# A minibinder against a bacterial polyhydroxyalkanoic acid system protein

The target was a polyhydroxyalkanoic acid system protein from bacteria.

Target sequence: MPLINLSVQHRRSLEEARQQLQMAVHKVQGQFGALVRQVTWSADRSWVRLDGLGFWVEMWVDAQEVHVSGDLPLLGKLLGSPVATGLKQIVQQTFQPKLS

Starting binder sequence: MLVDEWEAEDSNGEQAVVRFFRLEDGVVRMMFLGESYSERHQRLYRRYFRRFDRLVREGRDEEARELARAFARELA

All structures and binding effects described here were predicted rather than measured, and experiments might show something different.

## The binder's sheet, loops and first helix

The first candidate changed the binder's E to L at position 24 and was computed to be strongly unfavorable against the starting design. E24 sat in a loop and rested against target L14. Leucine might seem a natural partner for another leucine, yet the edited binder could not be placed reliably on the target. The loop may have needed a polar or charged residue here.

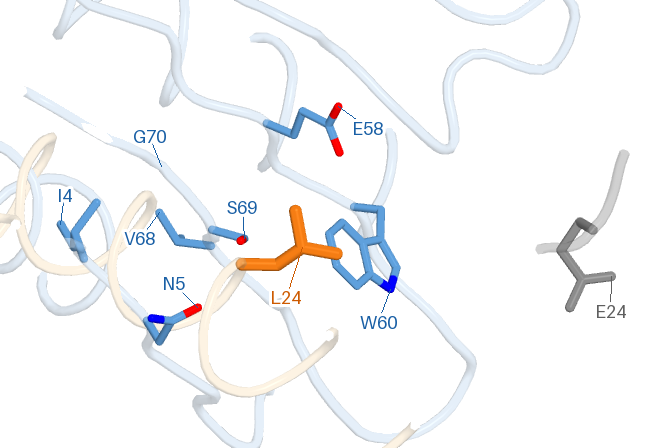
E to L at position 24, overlaid on the earlier pose, with the old side chain gray, the new one orange and target residues, including N5, E58 and W60, blue. Here and below, any dashes link polar atoms that lie close in one sampled model; only those that persist from model to model count as bonds in the text.

Changing Y to K at position 45, in the first helix, was also computed to be strongly unfavorable. The tyrosine had lain against target L3 and formed a hydrogen bond with target S69, whereas lysine gave no dependable binding arrangement. A flexible, charged chain was probably a poor substitute for a broad ring beside a hydrophobic residue.

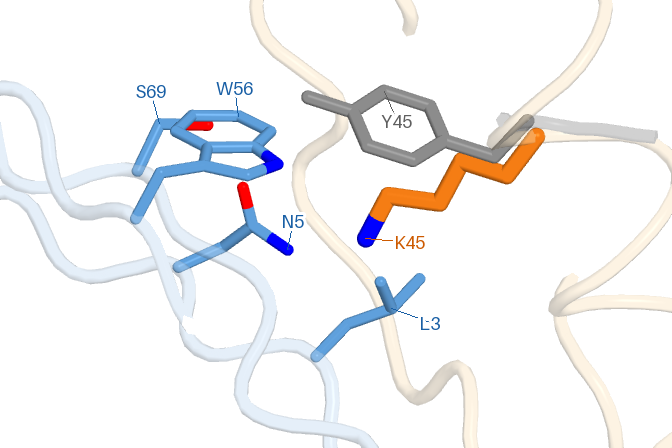
Y to K at position 45, overlaid on the earlier pose, with target L3, N5, W56 and S69.

The next candidate, L to F at position 23 in the second strand, was computed to be unfavorable. Leucine had fitted against target W47 and W60, and with phenylalanine the binder's placement became uncertain. Aromatic rings often pair well with tryptophan, but this site may have required leucine's particular shape.

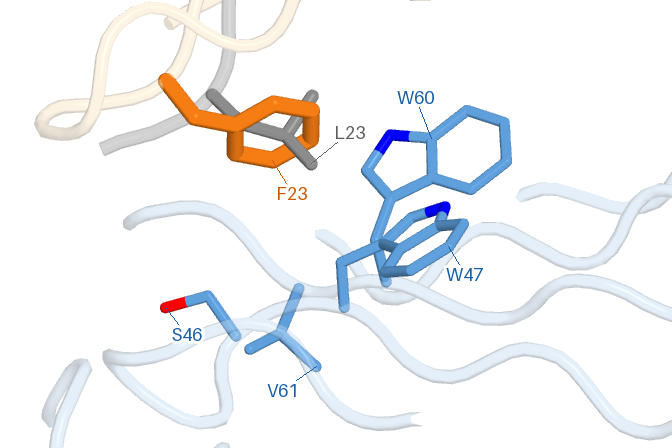
L to F at position 23, with target S46, W47, W60 and V61.

In the third strand, L to Q at position 33 was computed to be neutral. Packing against target N5 gave way to a hydrogen bond with target S7. One modest interaction apparently paid for the other, and the starting design remained the current lead.

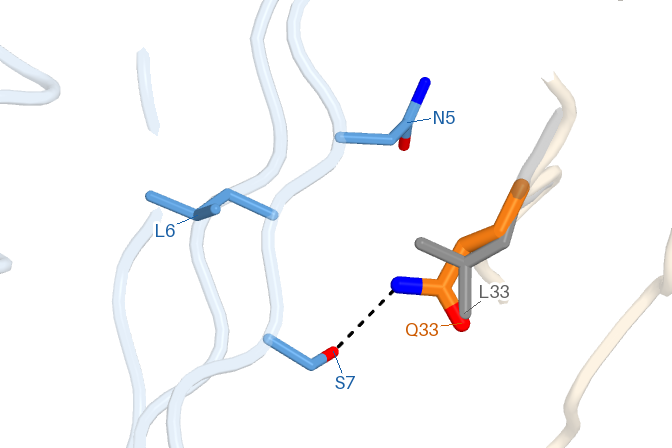
L to Q at position 33, with target N5, L6 and S7.

An edit of R to K at position 29, in the same strand, made essentially no computed difference. Like arginine, lysine lay against target W47 and W60 and formed a salt bridge with target E58. The close approach to the positive charge of target R49 disappeared without evident benefit. Either long, basic side chain seemed adequate, and arginine was retained.

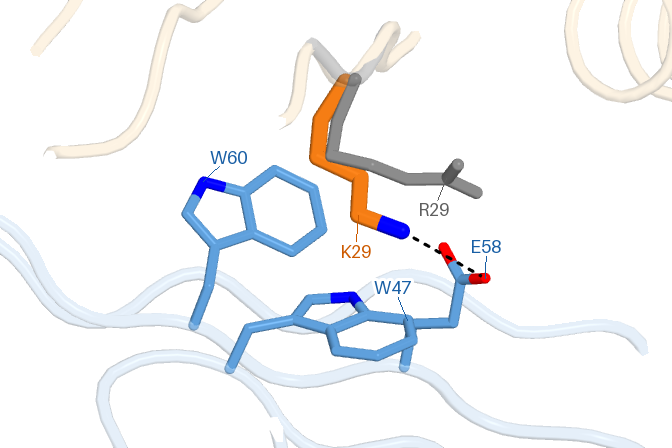
R to K at position 29, with target W47, E58 and W60.

The candidate with F to S at position 32 was likewise computed to be neutral and was set aside. This third-strand residue made a backbone hydrogen bond to target N5 both before and after the edit. Such a bond needs no particular side chain, which probably explains why the ring was dispensable.

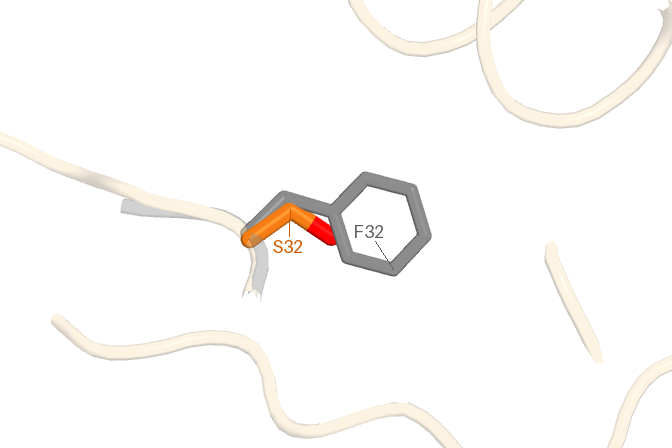
F to S at position 32, with no target residue near enough to be drawn.

For Y to S at position 37, in a loop, the computed effect was again neutral. Tyrosine had touched target L3 and hydrogen-bonded to target N5, while the much shorter serine made no lasting contact. The contacts did not explain why this loss was tolerated. The current lead kept its tyrosine.

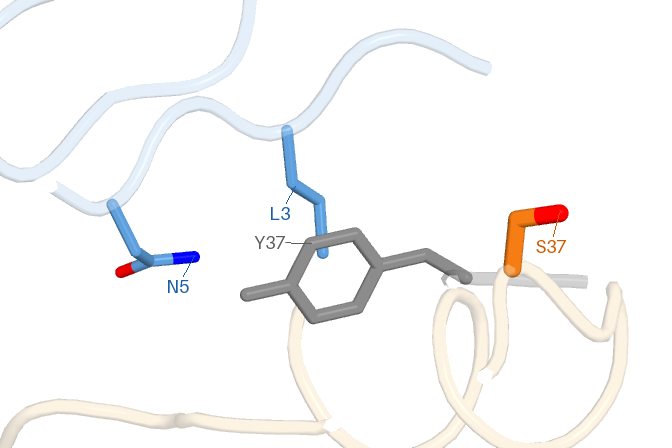
Y to S at position 37, with target L3 and N5.

## Around target D44 and W47

Lengthening a loop side chain, D to E at position 25, was computed to be neutral and was not carried forward. Aspartate had sat near the like charge of target D44, whereas glutamate had no persistent partner. However, binder E24 now approached D44, leaving target L14 and hydrogen-bonding to the backbone of target A43, so the repulsion may simply have moved. Binder Y37 also lost its packing with target L3, and binder D53 drew away from target E58.

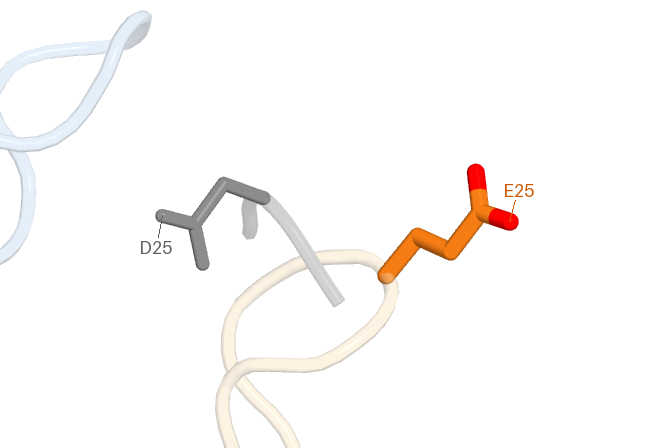
D to E at position 25, with the old binder overlaid on the new pose and no target residue near enough to be drawn.

The edit of V to R at position 27, in the third strand, was computed to be favorable, and this candidate became the current lead. Valine had made no sustained contact, but arginine reached target W47. Its length and flat, charged end suit the face of a tryptophan, a plausible source of the gain. Elsewhere, binder E24 gained contact with target S46, and binder Y45 lost its hydrogen bond to target S69.

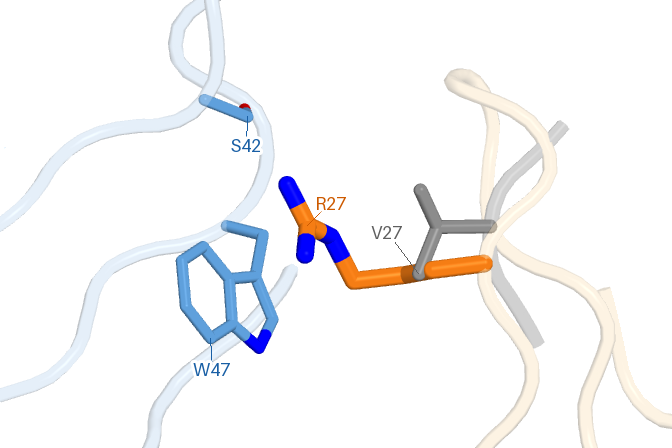
V to R at position 27, with target S42 and W47.

## The target's N-terminal segment

With R27 in place, Q to D at position 42 in the first helix was computed to be neutral. Aspartate preserved the hydrogen bond to the backbone of target M1 but gave up glutamine's contact with target L3. That contact seemed to contribute little, though glutamine stayed in the current lead.

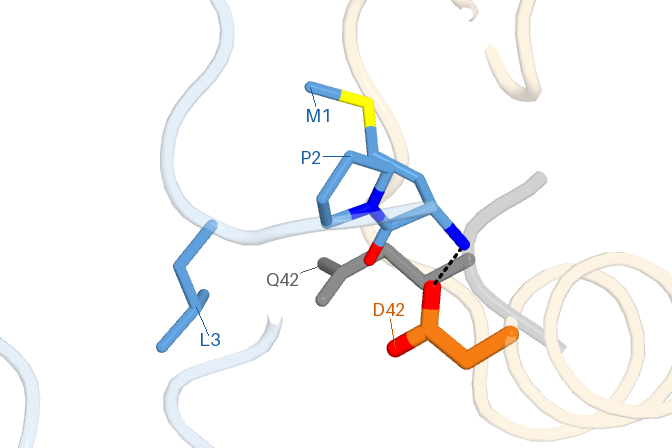
Q to D at position 42, with target M1, P2 and L3.

A candidate carrying L to F at position 33 was computed to be favorable and took over as the current lead. Leucine had by then been touching target N5 and L6, while phenylalanine touched only N5 in this comparison, so the contacts alone did not account for the gain. Since glutamine had been neutral here, a broad, rigid ring may have covered the target strand better than either smaller side chain.

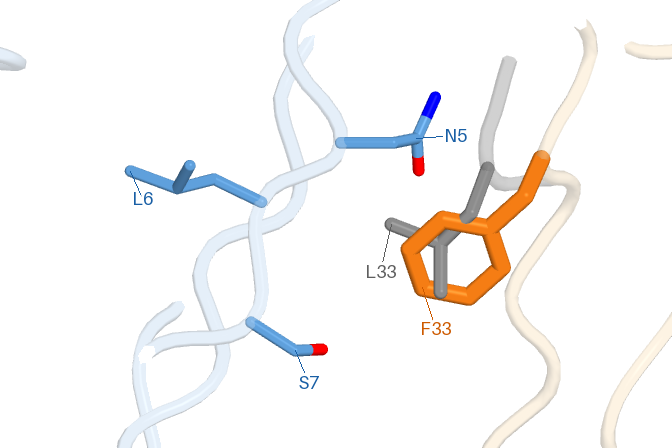
L to F at position 33, with target N5, L6 and S7.

## Contacts with target L14 and D71

On the binder now carrying R27 and F33, E to F at position 24 was computed to be unfavorable. The ring kept contact with target L14 and exchanged target S46 for D62, while binder R46 lost its contact with target M1. Both hydrophobic replacements of E24 had thus fared worse than glutamate, suggesting that this largely polar neighborhood suited a charged side chain better.

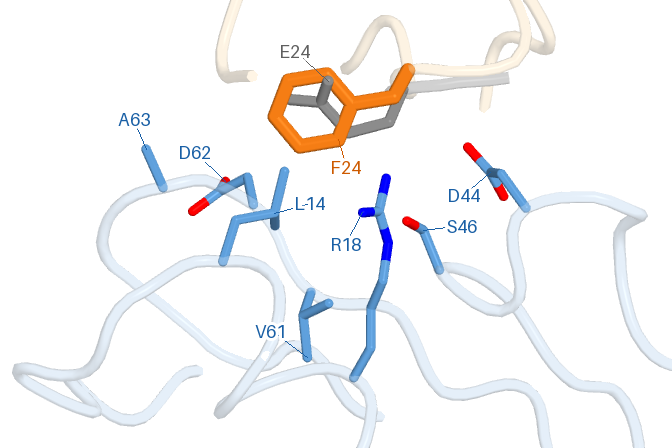
E to F at position 24, with target residues including L14, R18, S46 and D62.

In the first helix, R to P at position 46 was computed to be unfavorable too. Arginine had lain against target M1 and D71 and formed a salt bridge with D71, whereas proline touched only target L3. Binder Q42 lost its own contact with L3, and binder D53 came near the like charge of target E58. The missing salt bridge was a likely cost, perhaps compounded by proline's tendency to distort helices.

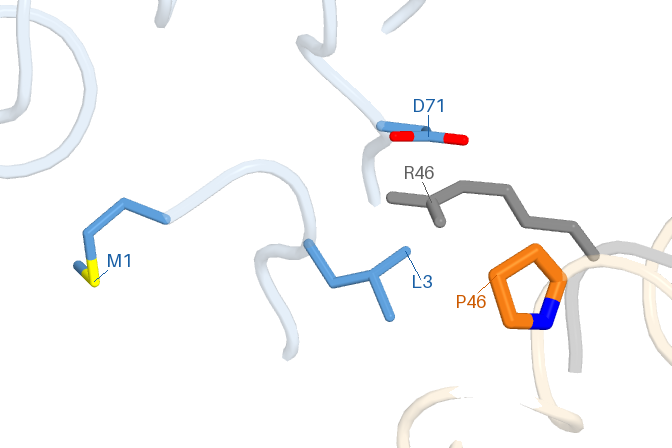
R to P at position 46, with target M1, L3 and D71.

## The rings of target W60 and W56

The edit of F to S at position 21, in the second strand, was computed to be strongly unfavorable. Phenylalanine had nestled against target W60 and H67, and without it no trustworthy complex emerged. Small, polar serine presumably could not cover those rings. The same exchange had been harmless at binder position 32, where the contact ran through the backbone.

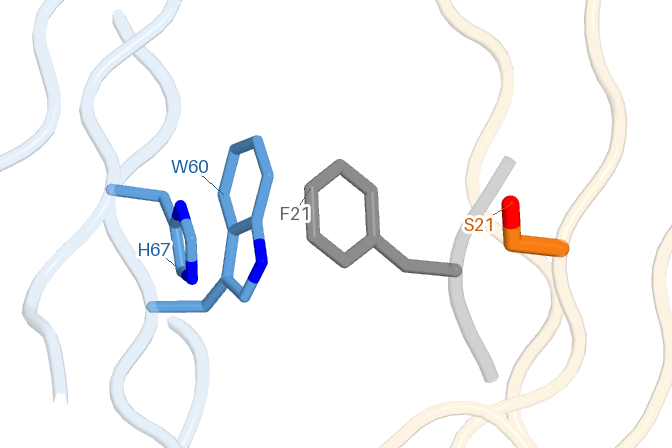
F to S at position 21, with target W60 and H67.

Changing F to H at position 49, in the first helix, was computed to be favorable, and H49 joined R27 and F33 in the current lead. Both rings rested against target W56, and the only other change was that binder R46 no longer touched target M1. The contacts therefore offered no clear explanation. Histidine may have preserved the ring contact while better tolerating partly polar surroundings.

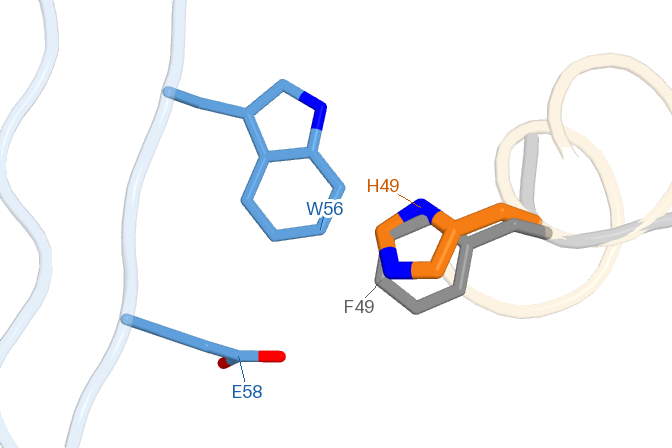
F to H at position 49, with target W56 and E58.

## Across the target's sheet

Removing a hydroxyl group, Y to F at position 37, was computed to be unfavorable. The hydrogen bond to target N5 vanished, the ring only grazed target L3, and binder M31 lost contact with target S69. The lost bond could hardly be the whole explanation, because serine had also lacked it and had been neutral in the starting design. An unanchored hydrophobic ring may have been worse than a small polar residue, or the position may have mattered more in the current lead.

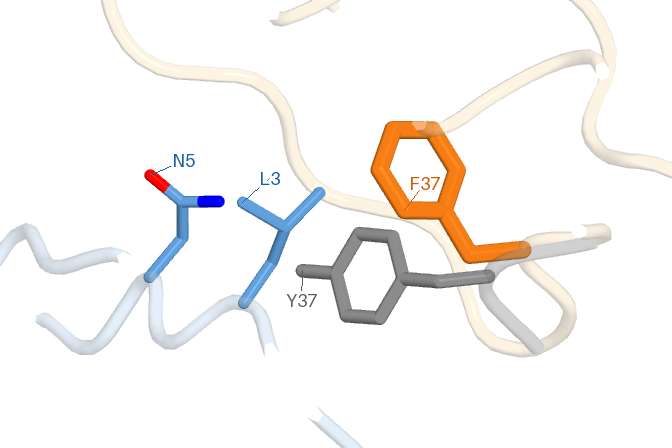
Y to F at position 37, with target L3 and N5.

For R to T at position 46, the computed effect was strongly unfavorable. Threonine hydrogen-bonded to target D71, replacing arginine's packing and salt bridge. Binder F33 gained contact with target S7, while binder Y37 lost its hydrogen bond to target N5. Together with the proline candidate, this suggested that D71 was best met by a long, positively charged side chain.

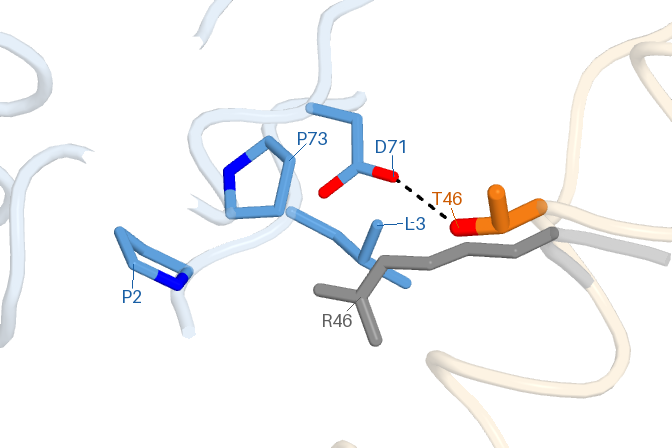
R to T at position 46, with target P2, L3, D71 and P73.

The candidate with L to M at position 23 was computed to be unfavorable, although methionine still met target W47 and W60. Binder E24 lost contact with target S46, and binder R29 moved away from the like charge of target R49. As phenylalanine had also fared worse, hydrophobicity alone seemed insufficient, and leucine's compact, branched shape probably fitted the tryptophans better.

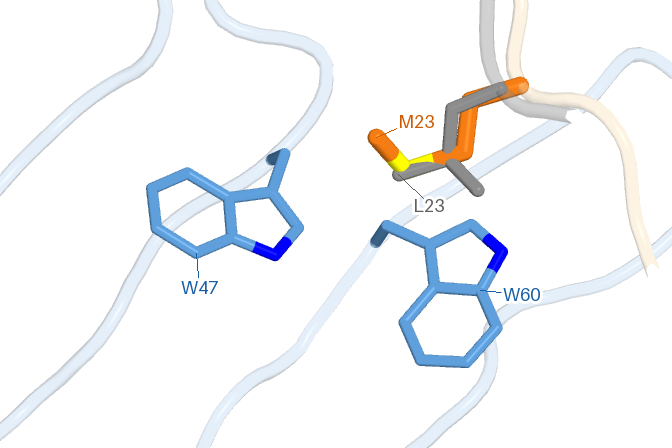
L to M at position 23, with target W47 and W60.

## The interface as a whole

The best design carried three edits: V to R at position 27, L to F at position 33 and F to H at position 49. Together they were computed to be strongly favorable relative to the start, and the interface was predicted with confidence.

Final binder sequence: MLVDEWEAEDSNGEQAVVRFFRLEDGRVRMMFFGESYSERHQRLYRRYHRRFDRLVREGRDEEARELARAFARELA

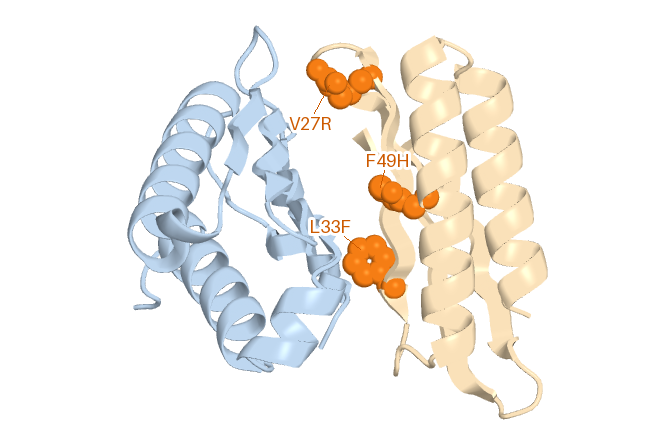
The final complex, with the target pale blue, the binder pale orange and the side chains that differ from the start shown as orange spheres.

The predictions favored a binder that covered the target's aromatic residues with well-matched side chains: F21 against target W60 and H67, L23 against target W47 and W60, a long R27 reaching target W47, and the polar ring of H49 against target W56. Binder M31, which was never varied, spanned target N5, W60, H67 and S69.

Along the target's N-terminal strand, they favored an aromatic ring at binder position 33 and tyrosine at position 45, alongside the backbone hydrogen bond from position 32. Among the binder's charged residues, they favored R46 opposite target D71, either arginine or lysine at position 29 opposite target E58, and glutamate at position 24. Positions 25, 32 and 42 each tolerated the one alternative tried.

The binder edits to avoid, according to the predictions, were serine at position 21, phenylalanine or methionine at 23, hydrophobic residues at 24, phenylalanine at 37, lysine at 45, and short, uncharged residues at 46, even one that could still hydrogen-bond to target D71.